# Tuning a minibinder against a cofactor biosynthesis protein

The starting design is a 91-residue minibinder with no reliably predicted position on its target, a dinitrogenase iron-molybdenum cofactor biosynthesis domain-containing protein from Bacillota. All structures and binding effects described here come from computation, not measurement.

Target sequence: MKIALPHEYGHINQHFGRSREFIIVELTEGEIVGKKIVSSEQLQHNHEGLAGLLTDEQVDVVIVGGIGARALEPLKNMGLTVVSGVNGKIEEAVYKYVQGQLPTNSEVCCHHHGEHHGDGCSH

Starting binder sequence: SPVIELFIKKLKNLGNVLNLEFISEEEGIVRVRRKSGKIVDVPAVIKRERRKSRGRIYYPIYFLIDGKLYEYYLWEDNVDKVISAVERELQ

Predicted complex (target, then binder):
Amino acid sequence: MKIALPHEYGHINQHFGRSREFIIVELTEGEIVGKKIVSSEQLQHNHEGLAGLLTDEQVDVVIVGGIGARALEPLKNMGLTVVSGVNGKIEEAVYKYVQGQLPTNSEVCCHHHGEHHGDGCSH
Amino acid sequence: SPVIELFIKKLKNLGNVLNLEFISEEEGIVRVRRKSGKIVDVPAVIKRERRKSRGRIYYPIYFLIDGKLYEYYLWEDNVDKVISAVERELQ
Repeated sequence: MKIALPHEYGHINQHFGRSREFIIVELTEGEIVGKKIVSSEQLQHNHEGLAGLLTDEQVDVVIVGGIGARALEPLKNMGLTVVSGVNGKIEEAVYKYVQGQLPTNSEVCCHHHGEHHGDGCSH
Repeated sequence: SPVIELFIKKLKNLGNVLNLEFISEEEGIVRVRRKSGKIVDVPAVIKRERRKSRGRIYYPIYFLIDGKLYEYYLWEDNVDKVISAVERELQ
């Protein structure tokens, strides 16, 4: 099983679409056997491109902090399981997922910030 | 460590691995035939220092494959799982 997380210095980057890299964690029978960093610098705000990158890496699950509906849709269309609302260190989040301590369904943070809007779900 | 020596033995015996040569205690070069037929040298680091995580002992292993750093965790009981993952990425 392969789990991808938007990555920044050992932590989950809270902005899925702005992440400069993803960490891909490989697990076998609930144990981390390896990890790999892939660049997403050329794919910032390219939601279909990000979904394609993760599919090409054979990712099964994506764990994120905040994610908008437009970013979520391509991931789900490609059959990826998305878990949102997660922060903290990469390994802690991965082990919580494996132990069933994270939600298995994503909730869409259906918010975009404009200069005229001052609340809602943030990312 | 018996688990490191088993890993090295299995790595050398992979069908796509032509050679494994250590240039220091922990640093080696894996000569690999890729699916394309191209022969490349893959730098590897196999750490001998025991690391502990969640009450278990492991050894970090690194490969530089196509300019990308791959990190593996060799636990005492997962040699075949790590070898299978490495073989897939070396192809």

Every substitution is in the binder. Each mutant is made from, and compared with, the best design so far, initially the starting design.

## Mutant 1

Does Arg56→Val/Tyr70→Phe/Tyr72→Lys make the binder less effective?

Yes, predicted binding is weaker, and the starting design stays. The substitutions remove a positive charge from strand 5 and, in strand 6, delete a hydroxyl and trade a ring for a charged chain. Neither design can be placed reliably on the target, so contacts cannot explain the decline.

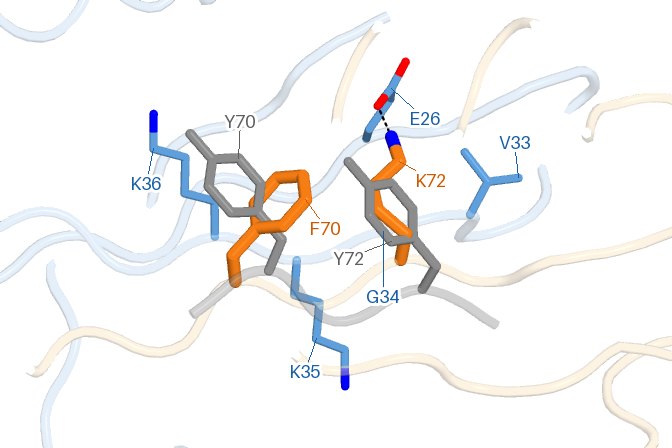
Tyr70→Phe and Tyr72→Lys near target Glu26, Val33 and Lys36, with old side chains gray, new ones orange and target residues blue. These views use one predicted model apiece and draw its polar contacts as dashes; the text goes by what most predictions agree on, which may be fewer bonds.

## Mutant 2

What consequence does Lys81→Arg have for binding?

Binding is predicted to weaken, so Lys81 stays. This helix 2 position keeps its positive charge but acquires a broader, flatter tip. With both binding modes uncertain, the cause remains open.

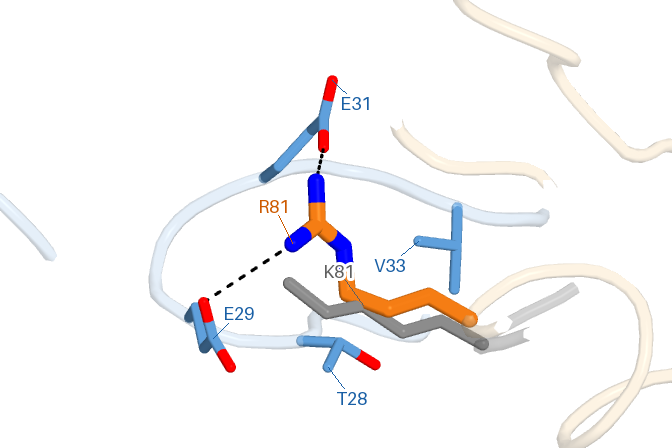
Lys81→Arg with target Thr28, Glu29, Glu31 and Val33.

## Mutant 3

Which word describes the predicted effect of Trp75→Phe?

Improvement. The binder now takes a definite position, with strand 6 alongside a target strand and loop residue Phe75 just grazing target Glu31. So light a contact explains little, though the smaller ring may fit where tryptophan does not. Phe75 is carried forward.

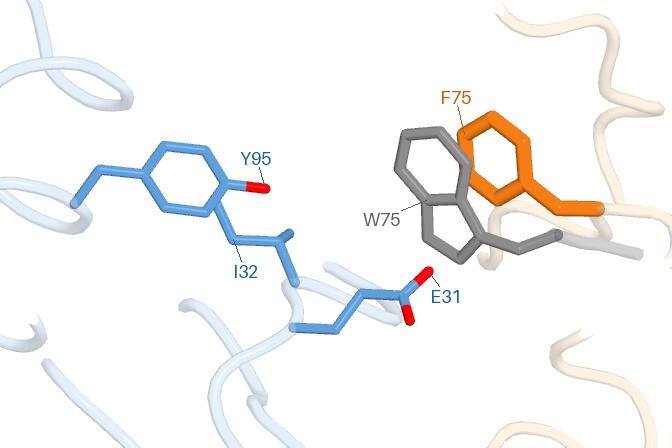
Trp75→Phe with target Glu31, Ile32 and Tyr95.

## Mutant 4

Does Arg88→Tyr render the binder less effective?

Yes, far less effective in the prediction. Arg88, in helix 2, forms a salt bridge with target Glu26. Neutral tyrosine cannot reproduce that pairing, which may be why the mutant has no dependable placement. Arg88 stays.

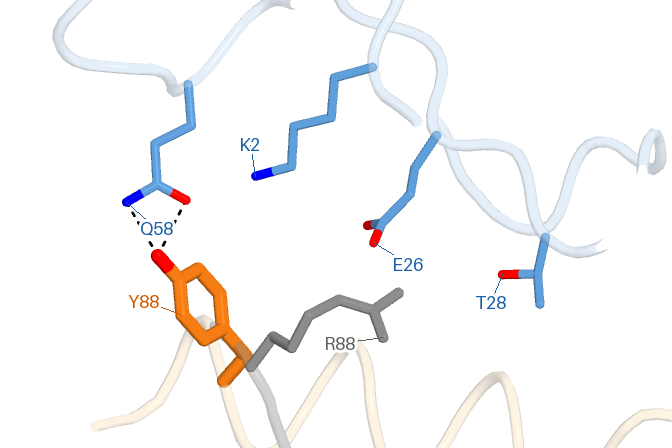
Arg88→Tyr with target Lys2, Glu26, Thr28 and Gln58.

## Mutant 5

What does Leu69→Ile/Glu71→Arg/Glu89→Pro do to binding?

Predicted binding becomes much weaker, and the set is dropped. Beforehand, binder Leu69 brushes target Lys35 and Lys36, while binder Glu71 rests against that Lys35 and shares a backbone hydrogen bond with it. Binder Glu89 pairs with target Lys2, though close to the target's like-charged Glu26.

The mutant has no clear binding mode. Arginine may repel target Lys35, and proline may distort helix 2, but these effects cannot be separated here.

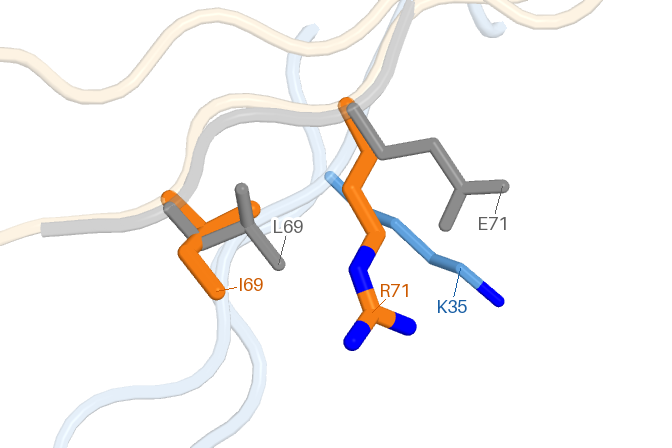
Glu71→Arg and Leu69→Ile near target Lys35, with the mutant superimposed on the earlier design's pose.

## Mutant 6

What is the predicted effect of Arg54→Met/Tyr72→Phe/Arg88→Met?

Negligible. Loop residue Arg54 lies against target Tyr95, and Met54 reaches target Glu91 and Glu92 as well. Phe72 keeps tyrosine's glancing contacts, while Met88 gives up the salt bridge to target Glu26.

Elsewhere, binder Ser53 and Tyr73 gain hydrogen bonds to target Glu91, binder Lys68 leaves target Lys36, and binder Asn78 loses its hydrogen bond to target Glu31. Gains plausibly offset losses, so the Arg88 bridge appears dispensable in this setting. The best design so far is unchanged.

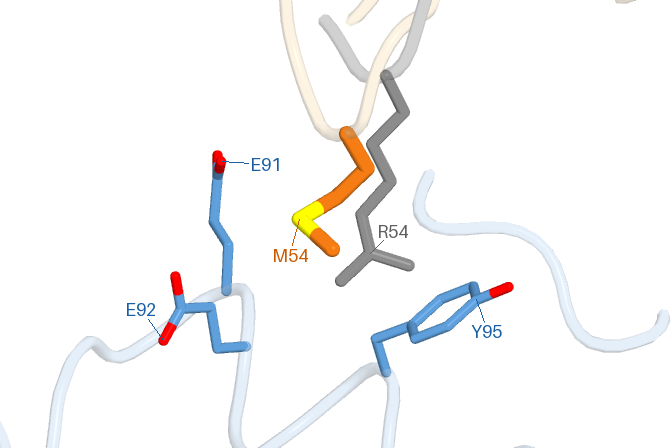
Arg54→Met with target Glu91, Glu92 and Tyr95, the old binder superimposed on the new pose.

## Mutant 7

Is the binder less effective with Glu71→Arg/Val82→Leu/Arg88→Pro?

Yes, predicted binding falls sharply, and none is kept. Binder Glu71 originally engages target Lys35, binder Val82 grazes target Val33, and binder Arg88 bridges to target Glu26. Afterwards, the placement is uncertain. Charge reversal, added bulk, a lost salt bridge and a proline within a helix could each contribute.

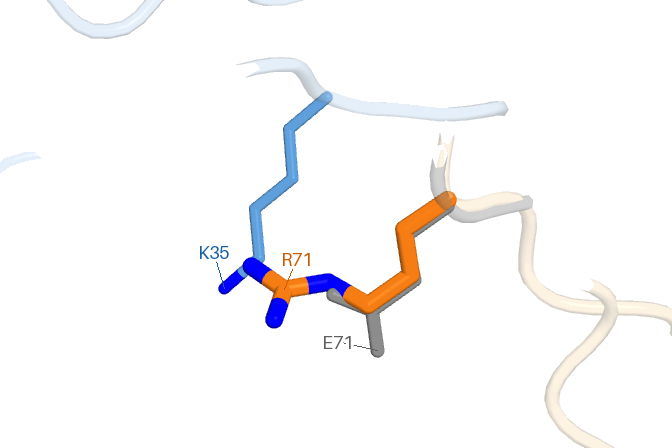
Glu71→Arg beside target Lys35, with the mutant overlaid on the earlier design's pose.

## Mutant 8

What consequence does Glu71→Lys have on its own?

Predicted binding becomes far weaker. The arrangement in which Glu71 hydrogen-bonds to the backbone of target Lys35 is no longer reliably found. Lysine has the same backbone groups, so the side chain is the likely cause: a positive charge now replaces a negative one beside a target lysine. Glu71 stays.

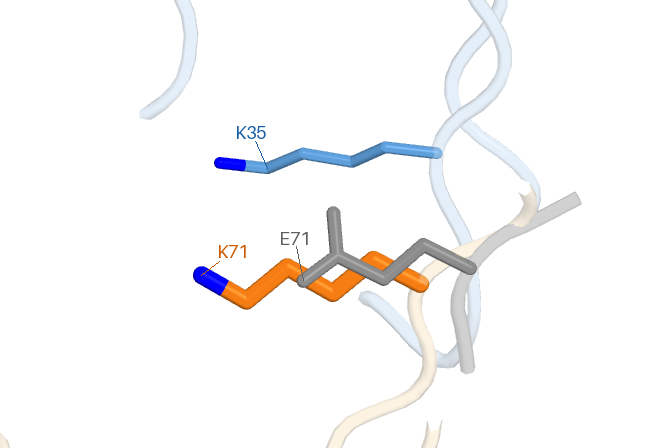
Glu71→Lys beside target Lys35.

## Mutant 9

Which word sums up the predicted effect of Arg54→Lys/Tyr70→Arg/Lys81→Arg?

Decline, and a steep one. In the best design so far, Arg54 leans on target Tyr95, and binder Tyr70 both touches and hydrogen-bonds to target Lys36. Binder Lys81 lies against target Thr28 and forms salt bridges with target Glu29 and Glu31.

The mutant lacks a trustworthy pose and is set aside. Arg70 may repel target Lys36, but Lys81→Arg is already unfavorable alone in mutant 2, so the blame may be shared.

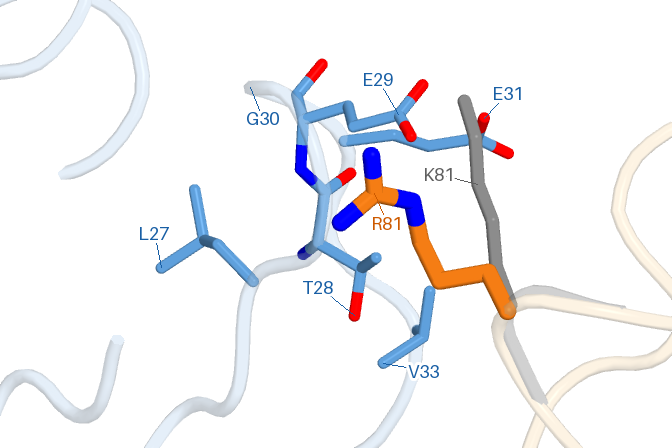
Lys81→Arg near target Thr28, Glu29 and Glu31, with the mutant placed in the earlier design's pose.

## Mutant 10

Does Tyr72→Val make the binder less effective?

No, it is predicted to be about equally effective. Tyr72 only skims target Glu26, Val33 and Gly34, and valine still skims the last two. Binder Glu89 gains a salt bridge to target Lys36, while binder Tyr70 and Tyr73 lose hydrogen bonds to target Lys36 and Lys35, respectively, and binder Glu71 loses its packing against the latter. The ring seems unnecessary, but removing it brings no advantage, so Tyr72 stays.

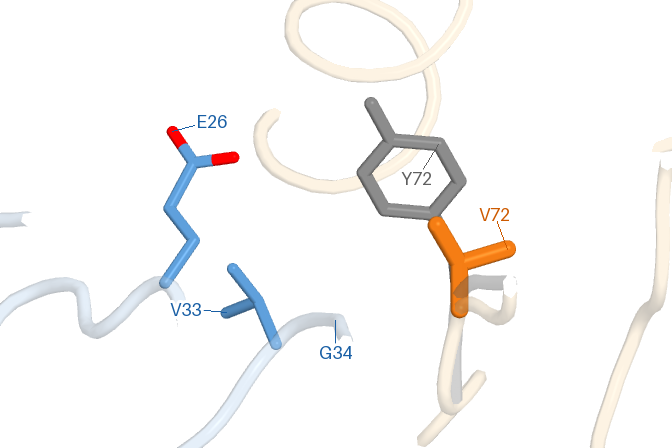
Tyr72→Val with target Glu26, Val33 and Gly34.

## Mutant 11

How does Arg88→Glu affect binding?

Binding is predicted to become much weaker. The salt-bridge partner of target Glu26 turns into another acid, and the binder no longer docks convincingly. Attraction probably gives way to repulsion. Arg88 is retained.

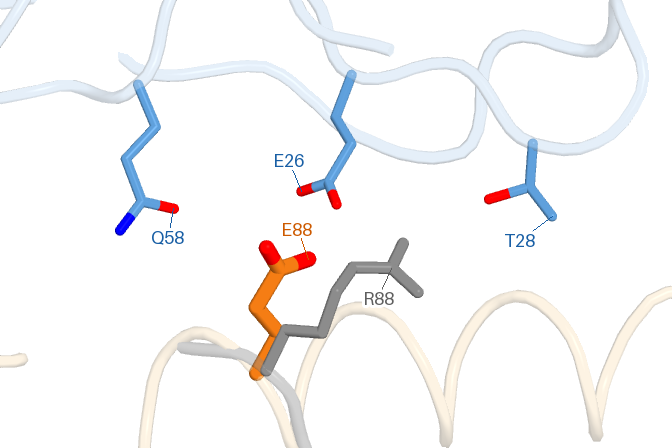
Arg88→Glu with target Glu26, Thr28 and Gln58.

## Mutant 12

What verdict fits the predicted result of Glu71→Asn/Lys81→His/Ala85→Asn?

Decline, by a wide margin. Asn71 removes the negative charge beside target Lys35, and the shorter, mostly neutral His81 is poorly suited to bridging target Glu29 and Glu31. Asn85 adds polar bulk where alanine just reaches target Glu26 and Val33. Any of these might account for the now uncertain placement, and none is kept.

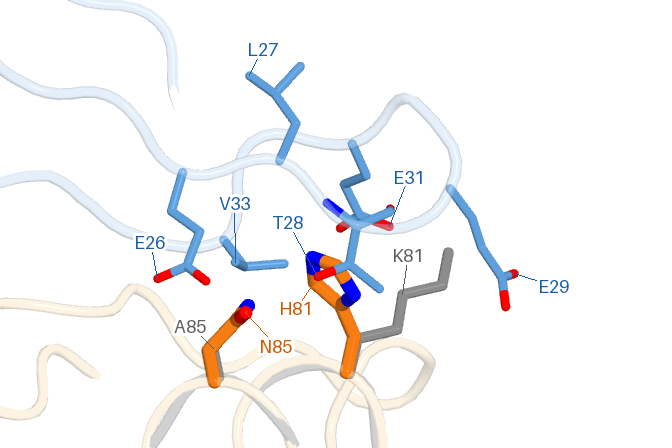
Lys81→His and Ala85→Asn near target Glu26, Glu29, Glu31 and Val33, overlaid on the earlier design's pose.

## Mutant 13

Does Arg88→Ile render the binder less effective?

Yes, predicted binding is weaker, though less severely than with tyrosine or glutamate. Isoleucine cannot pair with target Glu26, and no reliable pose emerges. Methionine also lacks that bridge in mutant 6, but it suits a helix better and has accompanying substitutions that may compensate. Arg88 stays.

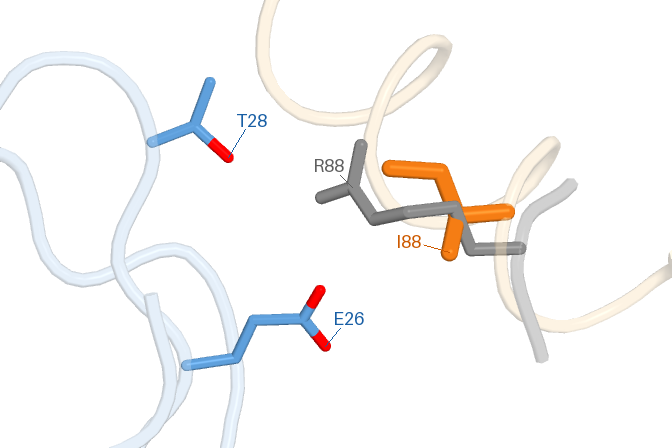
Arg88→Ile with target Glu26 and Thr28.

## Mutant 14

What consequence does Tyr72→His have for binding?

Predicted binding becomes far weaker, so Tyr72 remains. Its faint contacts with target Glu26, Val33 and Gly34 do not explain why the mutant loses its defined position. Since valine is tolerated, as is phenylalanine in combination, this site may need hydrophobic character that the more polar histidine lacks.

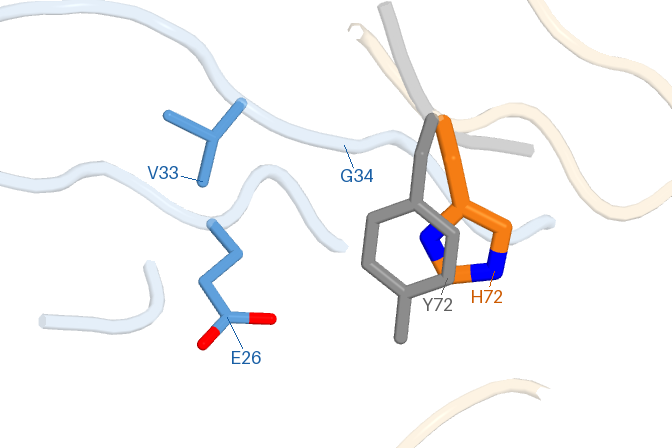
Tyr72→His with target Glu26, Val33 and Gly34.

## Mutant 15

What is predicted for Arg56→Ser/Leu69→Arg/Tyr70→Arg?

Decline, and a large one. Serine cannot keep Arg56's salt bridge with target Glu31. The new arginines replace Leu69, which brushes target Lys35 and Lys36, and binder Tyr70, which hydrogen-bonds to the latter. Lost attraction and added repulsion could both explain why no firm pose remains. The set is discarded.

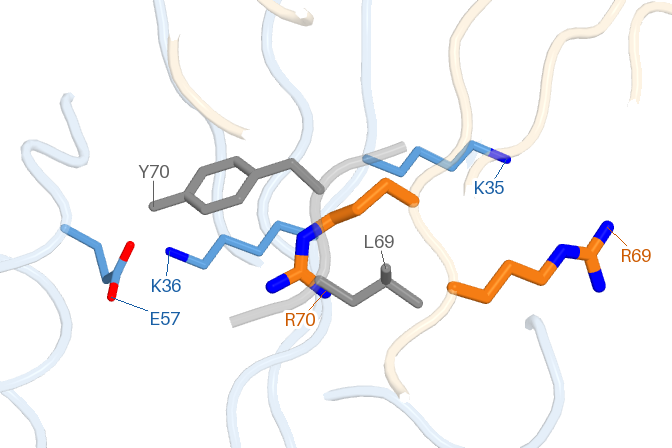
Tyr70→Arg and Leu69→Arg with target Lys35, Lys36 and Glu57.

## Mutant 16

Does Tyr70→Val make the binder less effective?

No, it is predicted to be far more effective. Valine gives up the hydrogen bond to target Lys36 but still nestles against that residue. Binder Glu89 gains a salt bridge to the same lysine, despite approaching target Glu57, and binder Lys68 now contacts target Val38. Like-charge encounters disappear between binder Lys68 and target Lys36, and between binder Asp77 and target Glu31.

A compact, strand-favoring side chain may let the surrounding charges settle more comfortably. Val70 is carried forward with Phe75.

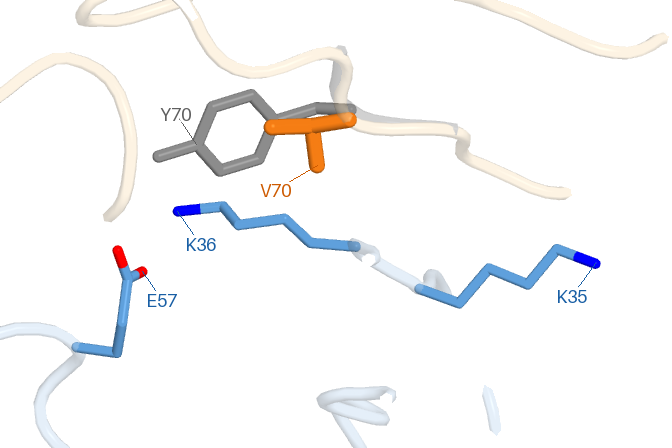
Tyr70→Val with target Lys35, Lys36 and Glu57.

## Mutant 17

What does Ile57→Pro/Lys68→Asn/Leu69→Gln do to binding?

Predicted binding becomes stronger. Binder position 57 makes no lasting target contact before or after. Asn68 stays against target Lys36 but loses lysine's contact with target Val38 and salt bridge with target Glu57. Gln69 replaces leucine's light touches with a backbone hydrogen bond to target Ile37.

Binder Tyr73 gains packing and a hydrogen bond with target Glu91 while leaving target Gly34, and binder Phe75 settles onto target Glu31. Binder Glu71 loses packing against target Lys35, and binder Asn78 its hydrogen bond to target Glu31. Longer strand pairing may drive the gain, though no substitution can be credited alone. All three are carried forward.

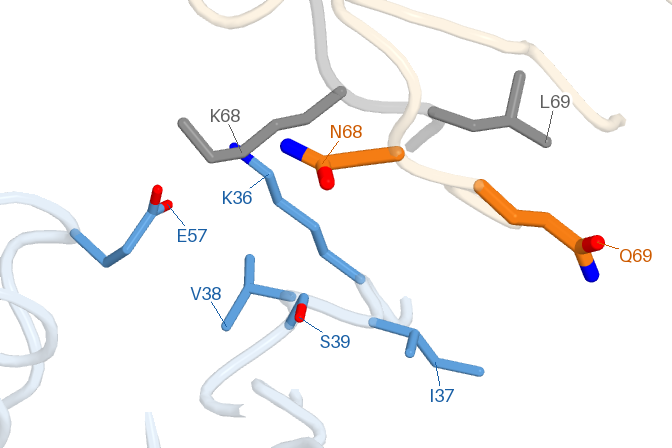
Lys68→Asn and Leu69→Gln with target Lys36, Ile37, Val38 and Glu57.

## Mutant 18

Which word describes the predicted effect of Glu89→Asp?

Negligible. Glu89 touches target Lys36 and forms a salt bridge with it, but lies near target Glu57. The shorter aspartate loses all of these and sits near target Glu26 instead. The bridge may be worth little among neighboring acids, though the contacts do not fully explain the tie. Glu89 stays.

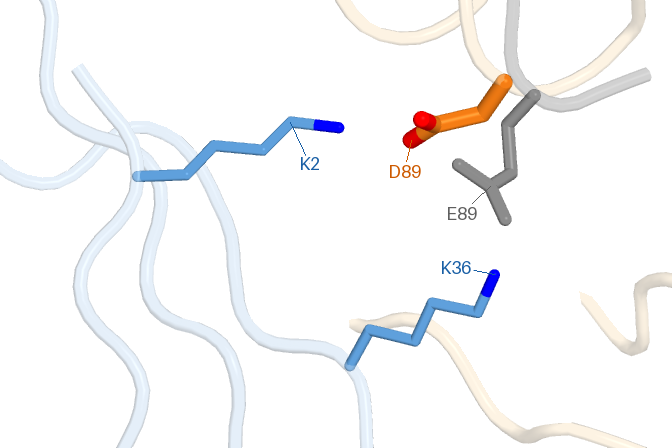
Glu89→Asp with target Lys2 and Lys36.

## Mutant 19

Is the binder less effective with Asn68→Trp?

Yes, it is predicted to be less effective. Asparagine rests on target Lys36, whereas tryptophan also covers target Val38 and Ser39, and binder Glu71 regains packing against target Lys35. These added contacts do not explain the decline; perhaps the bulky ring is awkward on this partly polar surface. Asn68 stays.

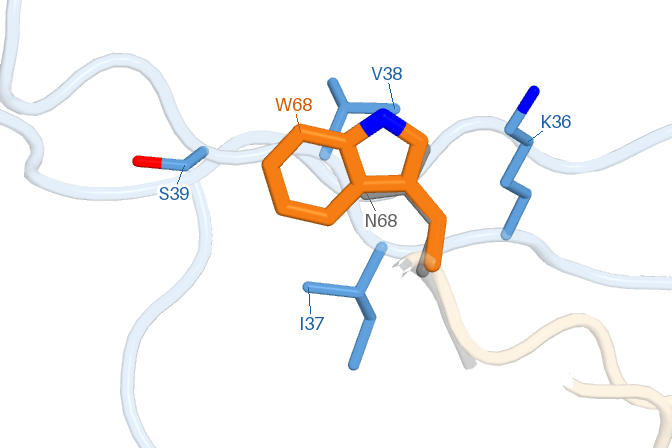
Asn68→Trp with target Lys36, Ile37, Val38 and Ser39.

## What this target wants from a binder

The best design overall is mutant 17, carrying Ile57→Pro/Lys68→Asn/Leu69→Gln/Tyr70→Val/Trp75→Phe. It has a well-defined modelled interface and is predicted to bind far better than the start.

Its sequence: SPVIELFIKKLKNLGNVLNLEFISEEEGIVRVRRKSGKIVDVPAVIKRERRKSRGRPYYPIYFLIDGNQVEYYLFEDNVDKVISAVERELQ

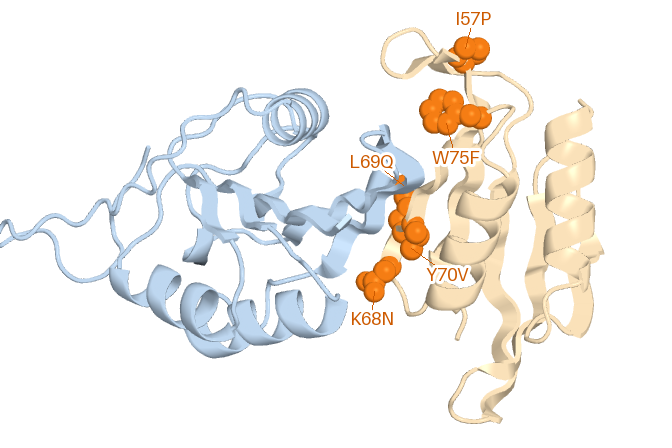
The final complex, with the target pale blue, the binder pale orange and side chains that differ from the start as orange spheres.

The predictions favor strand pairing, with binder Gln69, Glu71 and Tyr73 making backbone hydrogen bonds to target Ile37, Lys35 and Val33, respectively. Along this binder strand they favor a modest side chain at 68, compact valine at 70, an acid at 71 that forms a salt bridge with target Lys35, and hydrophobic character at 72. Binder Tyr73, never varied, also hydrogen-bonds to target Lys35 and Glu91.

Around the strand, they favor positive charges facing the target's acids: binder Arg56, Lys81 and Arg88 pair with target Glu31, Glu29 and Glu26, respectively. In the binder's loops, Arg54 rests on target Tyr95, and phenylalanine is preferred to tryptophan at 75. Binder position 89 accepts either acid.

The predictions disfavor positive charge at binder position 71, histidine at 72, tryptophan at 68, arginine at 81, and tyrosine, glutamate or isoleucine at 88. Arginine at 69 or 70 and proline in helix 2 also look unfavorable, although they appear only alongside other substitutions.